Side-chain swaps in a minibinder against a bacterial NACHT protein

The target is a NACHT domain-containing protein from Gammaproteobacteria, and the sequence used here may be a single domain of it. The binding site combines the target's N-terminal loop with several helices, presenting hydrophobic side chains among polar and charged ones.

Target sequence: MPEFYIPRILRTQDGVEINQAELLMSEASFIIILAEPGAGKTDLLSDLAHQLNTKRYRANIFKNKVVQSTEDVLIIDGFDEVSKLEGENAIDVVLTKISAANPKSVVLSSRASEWNDSRNRGLISEYLDIPENQIATLYLQPLTYQDQQVFFDHHKKIE

Starting minibinder, 66 residues: QAEELARRLQELQREMYRVLMALRKAKAAGAGASPEEIARLEAELQDLKRRINDLEREYRRAISNQ

Modelled complex:
């Protein structure tokens, strides 16, 4: 259990802010979390995995492992690392492995710069046989100055 | 105490998720749950959502007073 937590805010493509409780309540079959470098997507996904009592997989490792289909939510972090290696085929590689794992739902993260949302949503729908209205794209918002201060004050206490 | 409020918020979020999963199972086809059980779970979920929103507001107020 992580002892340190900062509540995060995400934003839909329409600009609606959602908090972590709303993320947990989402009924979407596939959630894409896009972030800028340093925004903390790995921390968010680690907290989410802990709350859901499941594993967070690095995408590059996930594509090379056999994952048993036993978890309600499959959490895959860092699609951008696969995209840099596989180019335009990255989404096909990852979706093939997701389909084989057969999860009930997916949370996938990437840097926004490595994500072709229109194309990739179509492929998600085709590979996993889910309607596009069950695929959500969310943008992780950066920490505010006030949030950063909480983070820094915590680190002072540790030292 | 922003860090303590955040910890409490995380705990409420976890509890909310447990109730949400129980509700989804109760509503699943063939589950056999009574309408009264479903209504109780829905009320519990709504209560947790309210408490989470209140606590998040308290957290935001606390970090603004630094």
């Amino acid at each position: 259990m992580p002892e340190f937590y900062i509540p995060r805010i995400l934003r839909t493509q329409d600009g609606v802010e959602i908090n972590q409780a709303e993320l947990l309540m989402s009924e979407a079959s596939f959630i894409i979390i896009l972030a800028e470098p340093g925004a903390g997507k790995t921390d968010l996904l680690s907290d989410l995995a802990h709350q859901l009592n499941t594993k967070r997989y690095r995408a590059n490792i996930f594509k090379n492992k056999v994952v048993q289909s036993t978890e309600d939510v499959l959490i895959i972090d860092g699609f951008d690392e696969v995209s840099k290696l596989e180019g335009e085929n990255a989404i096909d590689v990852v979706l093939t492995k997701i389909s084989a794992a057969n999860p009930k739902s997916v949370v996938l993260s990437s840097r926004a710069s490595e994500w072709n949302d229109s194309r990739n949503r179509g492929l998600i729908s085709e590979y996993l046989d889910i309607p596009e209205n069950q695929i959500a794209t969310l943008y992780l918002q950066p920490l505010t100055y006030q949030d950063q201060q909480v983070f820094f004050d915590h680190h002072k206490k540790i030292e | 105490q922003a860090e303590e409020l955040a910890r409490r918020l995380q705990e409420l979020q976890r509890e909310m998720y447990r109730v949400l999963m129980a509700l989804r199972k109760a509503k699943a086809a063939g589950a056999g749950a009574s309408p009264e059980e479903i209504a109780r779970l829905e009320a519990e979920l709504q209560d947790l959502k309210r408490r989470i929103n209140d606590l998040e507001r308290e957290y935001r107020r606390a970090i603004s007073n630094q």

All structures and binding effects described here are computed, and only experiments could confirm them.

The binder meets the site with two helices. On the first, Ala6 and Leu9 lie against target Pro7, while Met16, Tyr17 and Leu20 together cover a patch around target Ala21, Leu24 and Met25. The second runs back from that patch, past target Asn19, to target Asp147 and Val150. Each mutant is made from the current lead, the best design so far, which at first is the starting design.

When introduced into this binder, glutamine 13 to aspartate has essentially no effect on predicted binding. Gln13 hydrogen bonds to target Tyr5 and Gln51 and touches target Gln20. The shorter aspartate keeps the Tyr5 bond and rests against target Ala21, so the bond to Gln51 seems dispensable, or is offset by small shifts elsewhere. The swap is not kept.

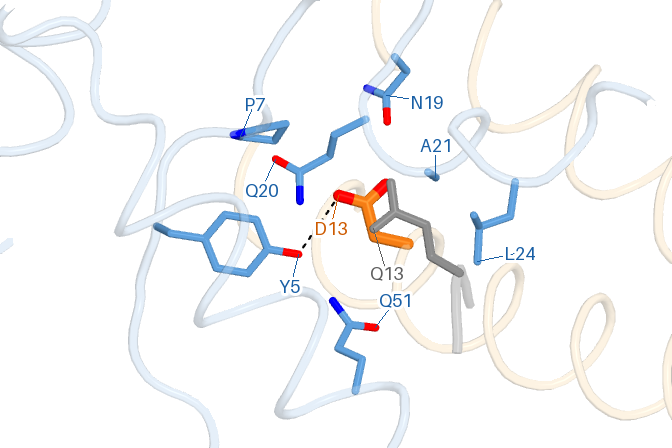
Glutamine 13 to aspartate, with the old side chain gray, the new one orange, and target residues including Tyr5, Ala21 and Gln51 blue. In every panel, a dashed line is a polar contact in that particular model; the text goes by what most predictions agree on, which may be fewer bonds.

The binder bearing arginine 7 to glutamine and arginine 24 to serine falls far short of the current lead in predicted binding. Arg7 only grazes target Glu3, whereas Arg24 hydrogen bonds to the backbone of target Met25 and Ser26. Serine is probably too short to do the same, but the mutant cannot be placed reliably on the target, and neither swap is tested alone.

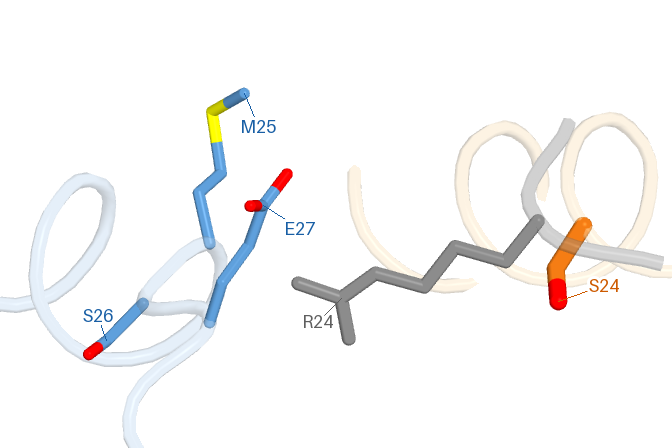
Arginine 24 to serine, beside target Met25, Ser26 and Glu27.

The variant with alanine 2 to methionine and glutamate 3 to proline looks, as modelled, like a worse binder than the current lead. Position 2 only brushes target Val150 either way. Binder Glu3 lies against target Phe4, hydrogen bonds to target His154 and forms a salt bridge with target Lys157, while proline makes no lasting contact. That loss is the likelier cause, though the swaps are not separated.

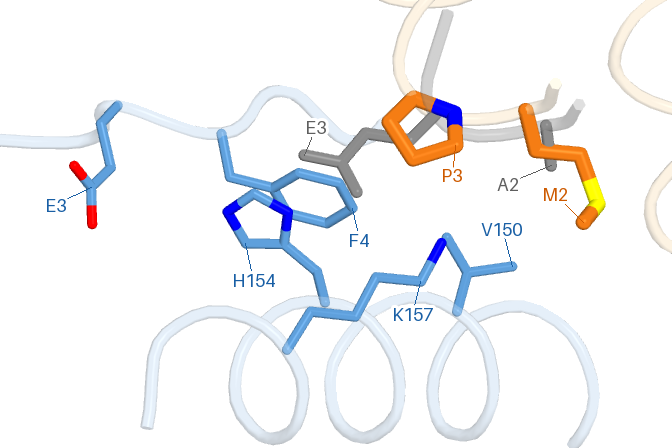
Alanine 2 to methionine and glutamate 3 to proline, near target Phe4, Val150, His154 and Lys157.

Carrying glutamine 13 to glutamate and arginine 14 to glutamate, the binder is predicted to bind much like the current lead. Glu13, nearly the same shape as glutamine, keeps the hydrogen bonds to target Tyr5 and Gln51, and Glu14 bonds to target His50 as arginine does. These polar partners can donate or accept hydrogen bonds, which may explain their tolerance. The lead is unchanged.

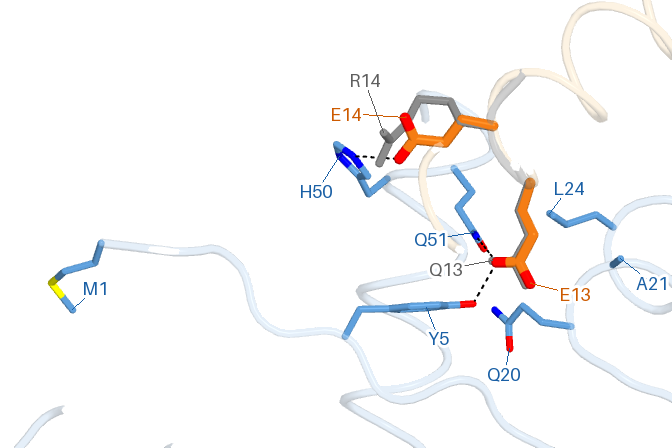
Glutamine 13 and arginine 14 each to glutamate, with target Tyr5, Gln20, His50 and Gln51.

Swapping glutamate 56 to arginine and tyrosine 59 to arginine is expected to leave this binder far less able to bind. Glu56 hydrogen bonds to target Asn19, and Tyr59 sets its ring against target Pro7 while bonding to target Asp147. The mutant has no dependable modelled position, so disruption of those contacts is only a plausible explanation.

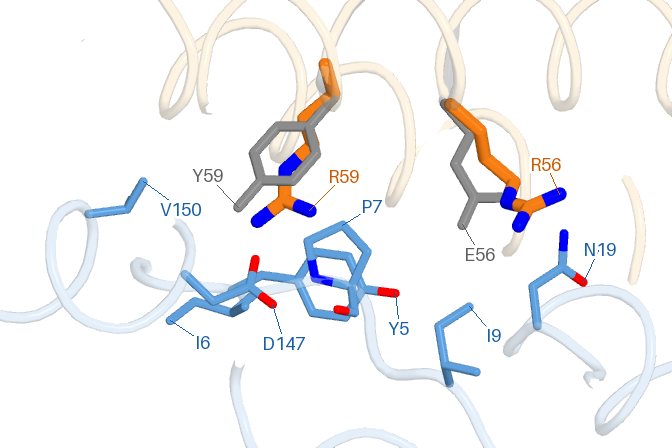
Glutamate 56 and tyrosine 59 each to arginine, overlaid on the earlier design's pose near target Pro7, Asn19 and Asp147.

When introduced into this binder, alanine 6 to tyrosine greatly impairs predicted binding. The alanine methyl group nestles against target Tyr5 and Pro7. No convincing complex emerges for the mutant, probably because an aromatic ring cannot fit where the helix approaches the loop so closely.

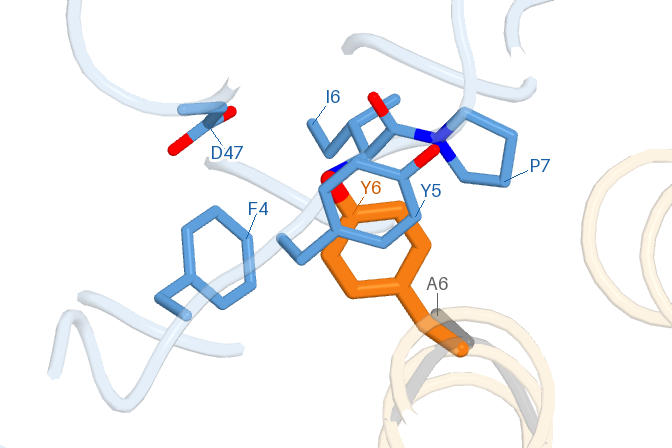
Alanine 6 to tyrosine, overlaid on the earlier design's pose beside target Phe4, Tyr5 and Pro7.

The binder bearing arginine 14 to lysine and methionine 16 to leucine performs like the current lead in the predictions. Lys14 preserves the hydrogen bond to target His50 and also touches target Gln51. Leu16 stays against target Ala21 and Met25 but loses target Leu24. Both swaps conserve the side chain's character, and neither is carried forward.

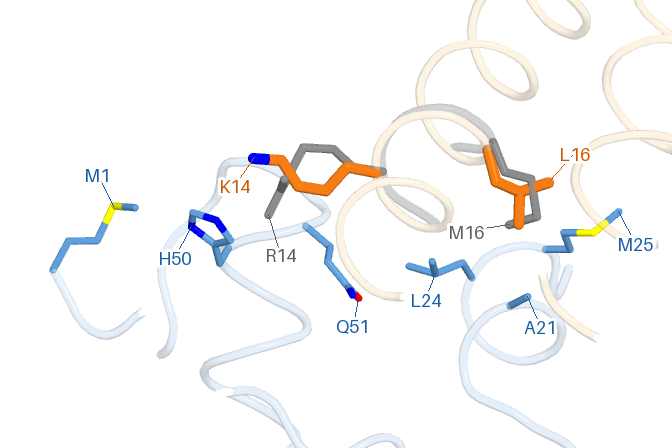
Arginine 14 to lysine and methionine 16 to leucine, with target Ala21, Leu24, Met25 and His50.

The variant with isoleucine 52 to leucine and tyrosine 59 to leucine looks like a weaker binder than the current lead when modelled. Position 52 shifts from target Ala21 to target Asn19. Leu59 hardly reaches target Pro7 and has no hydroxyl to offer target Asp147. Either change could account for the decline.

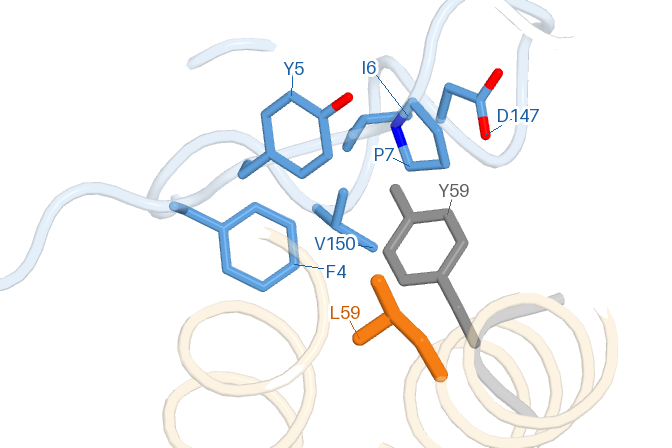
Tyrosine 59 to leucine, near target Pro7, Asp147 and Val150.

Carrying glutamine 10 to tyrosine and arginine 14 to histidine, the binder is predicted to bind far better than the current lead. Gln10 touches only target Tyr5, but Tyr10 spreads across target Met1, Pro2, Tyr5, Asp47 and Gln51, with a backbone hydrogen bond to Gln51. His14 gives up the bond to target His50 and leans on Gln51. Elsewhere, binder Glu11 reaches target Met1, and binder Arg24 pairs with target Glu27. The broad tyrosine ring plausibly fills space between the target's loop and helix, although this mutant alone cannot divide the credit. Both swaps pass into the new lead.

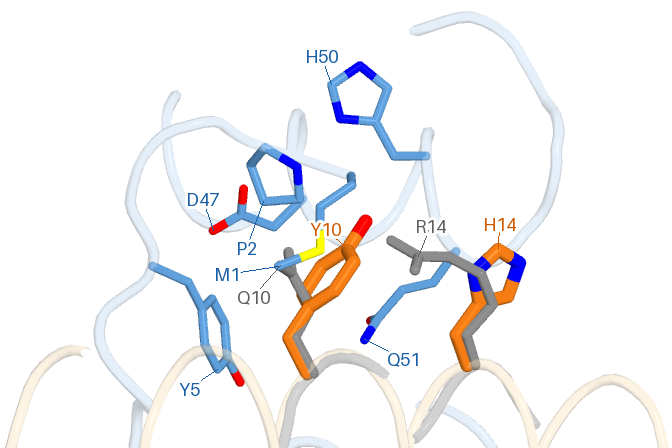
Glutamine 10 to tyrosine and arginine 14 to histidine, among target Met1, Pro2, Tyr5, Asp47, His50 and Gln51.

The isoleucine 52 to histidine swap is expected to leave this binder less able to bind. Both side chains touch target Ala21, but a polar ring is probably a poorer partner for its methyl group. Binder Tyr10 also loses its contact with target Asp47 and its bond to target Gln51.

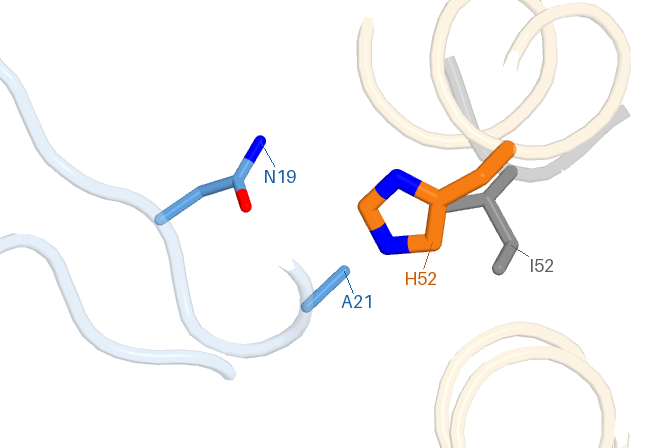
Isoleucine 52 to histidine, beside target Asn19 and Ala21.

When introduced into the current lead, lysine 49 to glutamate severely impairs predicted binding. Either residue lies against target Met25, and although binder Ile52 slips off target Ala21, the contacts hardly explain so large a drop. Repulsion from acidic target residues such as Glu22 is one possibility.

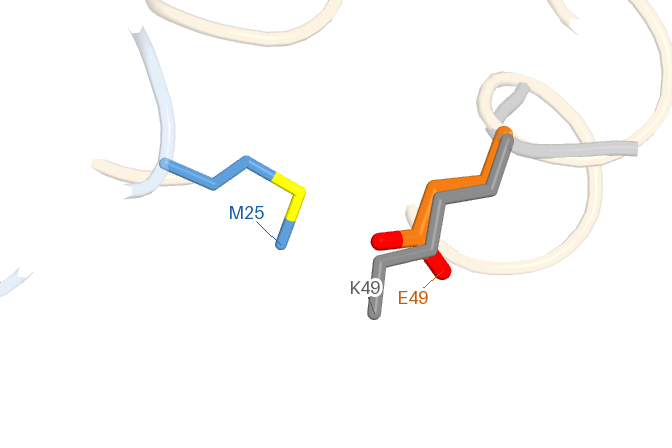
Lysine 49 to glutamate, beside target Met25.

The binder bearing isoleucine 52 to methionine is predicted to underperform the current lead. Contact with target Ala21 survives, but others rearrange: binder Tyr17 gains bonds to the target backbone, while binder Ala6 leaves target Pro7 and binder Met16 leaves target Leu24. Together with the leucine and histidine mutants, this suggests that isoleucine's shape matters beyond its hydrophobicity.

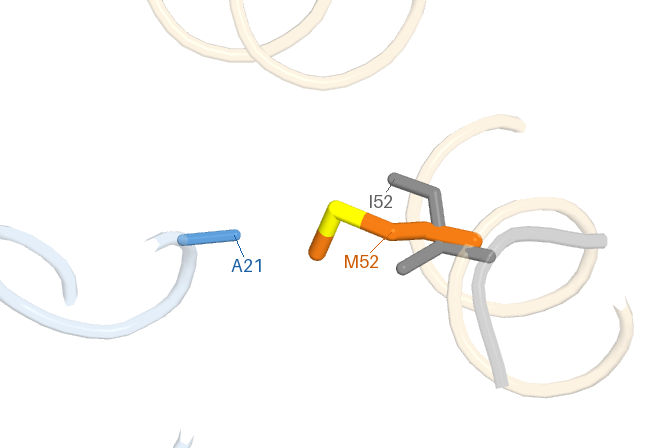
Isoleucine 52 to methionine, beside target Ala21.

The variant with lysine 49 to phenylalanine and glutamate 56 to histidine looks, by computation, like a worse binder than the current lead. Phe49 extends from target Met25 onto target Ala21 and Glu22, while His56 trades the hydrogen bond with target Asn19 for contact with target Pro7 and Ile9. The added packing apparently fails to repay the lost polar interactions, which include the bond from binder Tyr10 to target Gln51.

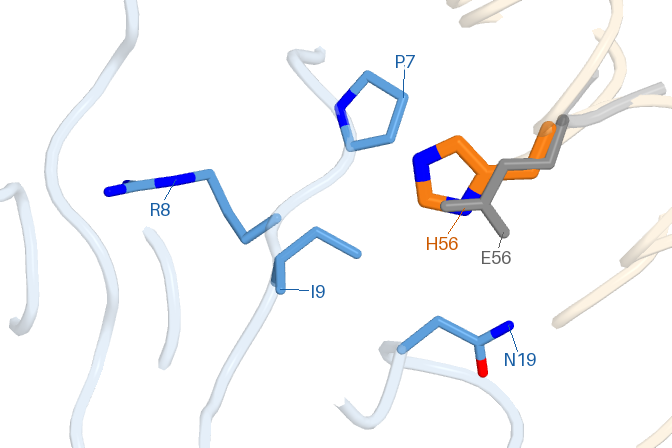
Glutamate 56 to histidine, near target Pro7, Ile9 and Asn19.

Carrying leucine 9 to isoleucine, the binder is predicted to bind better than the current lead. Both isomers rest on target Pro7, so the local contact does not explain the gain. Branching nearer the backbone may seat the helices differently: binder Tyr10 gains a hydrogen bond to the backbone of target Asp47, and binder Asn53 gains one to target Asn19. Binder Leu45 takes over from Lys49 against target Met25, and the salt bridge to target Glu27 disappears. This mutant becomes the lead.

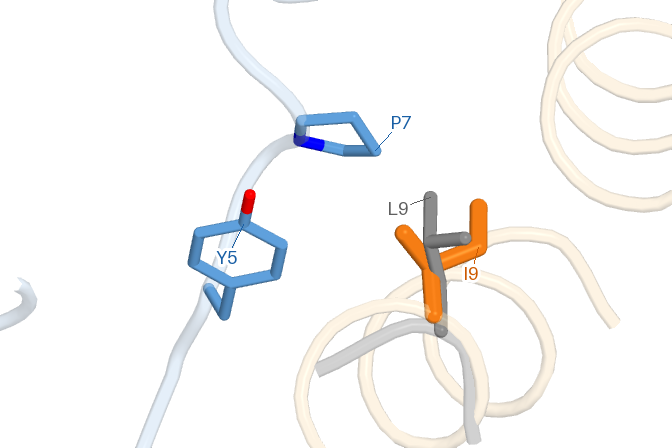
Leucine 9 to isoleucine, beside target Tyr5 and Pro7.

The tyrosine 10 to arginine swap is expected to leave this binder far less able to bind. Arginine forms salt bridges with target Glu3 and Asp47 and still touches target Tyr5, but it abandons target Met1, Pro2, His50 and Gln51. Charge pairing seems a poor substitute for the tyrosine's broad fit and hydrogen bonds. Because His14 is still present, this mutant supports the importance of Tyr10 itself.

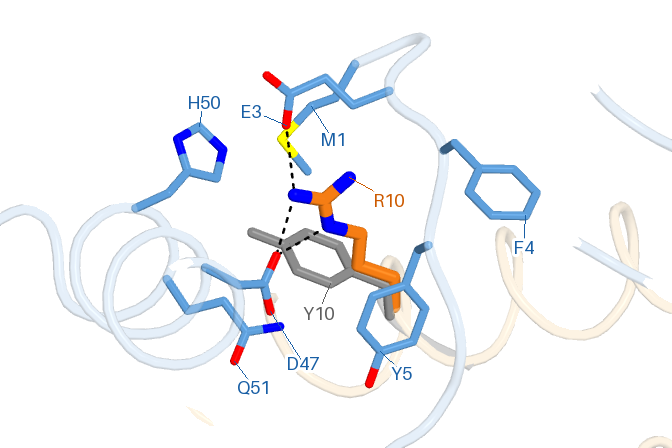
Tyrosine 10 to arginine, among target Met1, Glu3, Tyr5, Asp47, His50 and Gln51.

When introduced again, now alongside binder Ile9, lysine 49 to phenylalanine and glutamate 56 to histidine impair predicted binding. Lys49 only skims target Met25 in this lead, whereas Phe49 covers target Ala21, Glu22 and Met25. His56 touches target Pro7 and Asn19 but lacks glutamate's hydrogen bond, and binder Tyr10 and Gln13 lose bonds to target Asp47 and Gln51, respectively. Once more, extra packing seems not to compensate.

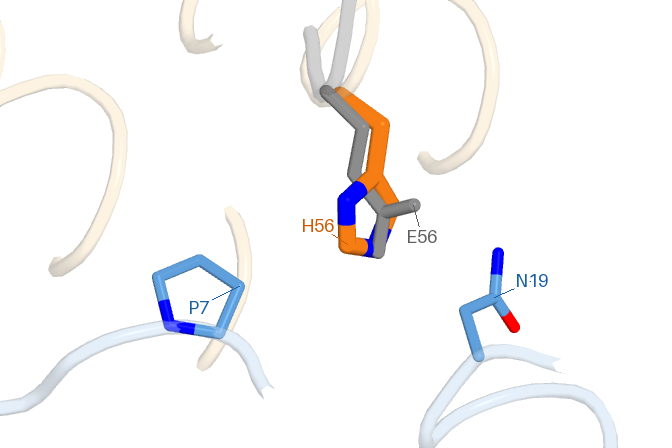
Glutamate 56 to histidine, beside target Pro7 and Asn19.

The best design overall carries leucine 9 to isoleucine, glutamine 10 to tyrosine and arginine 14 to histidine. It is predicted to bind far better than the starting design, and its interface is modelled with confidence.

Final sequence: QAEELARRIYELQHEMYRVLMALRKAKAAGAGASPEEIARLEAELQDLKRRINDLEREYRRAISNQ

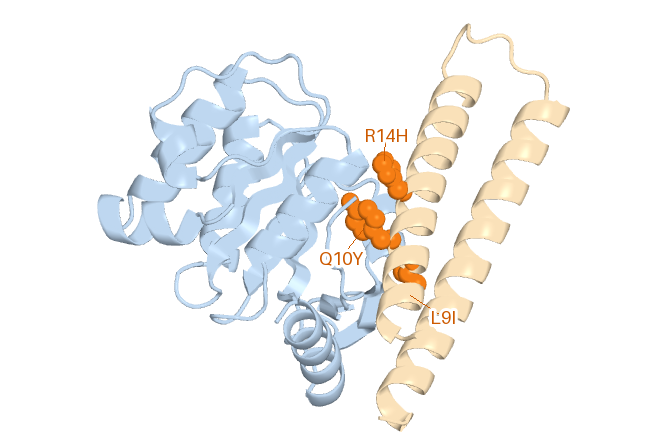
The whole final complex, with the target pale blue, the binder pale orange, and side chains that differ from the start as orange spheres.

Against this target, the predictions favor a tyrosine at binder position 10, spanning the target's N-terminal loop and the helix bearing Asp47, His50 and Gln51. Beside target Pro7 they favor a small residue at position 6 and isoleucine at position 9. Hydrophobic side chains cover target Ala21, Leu24 and Met25, with isoleucine preferred at binder position 52. Binder positions 13 and 14 accept several polar residues, and the separate value of His14 is unknown.

Paired swaps suggest, less firmly, keeping binder Glu3, Arg24, Glu56 and Tyr59 for their hydrogen bonds and Glu3's salt bridge. The predictions disfavor bulk at position 6, arginine at position 10, a negative charge at position 49, and extra packing bought at the cost of established hydrogen bonds.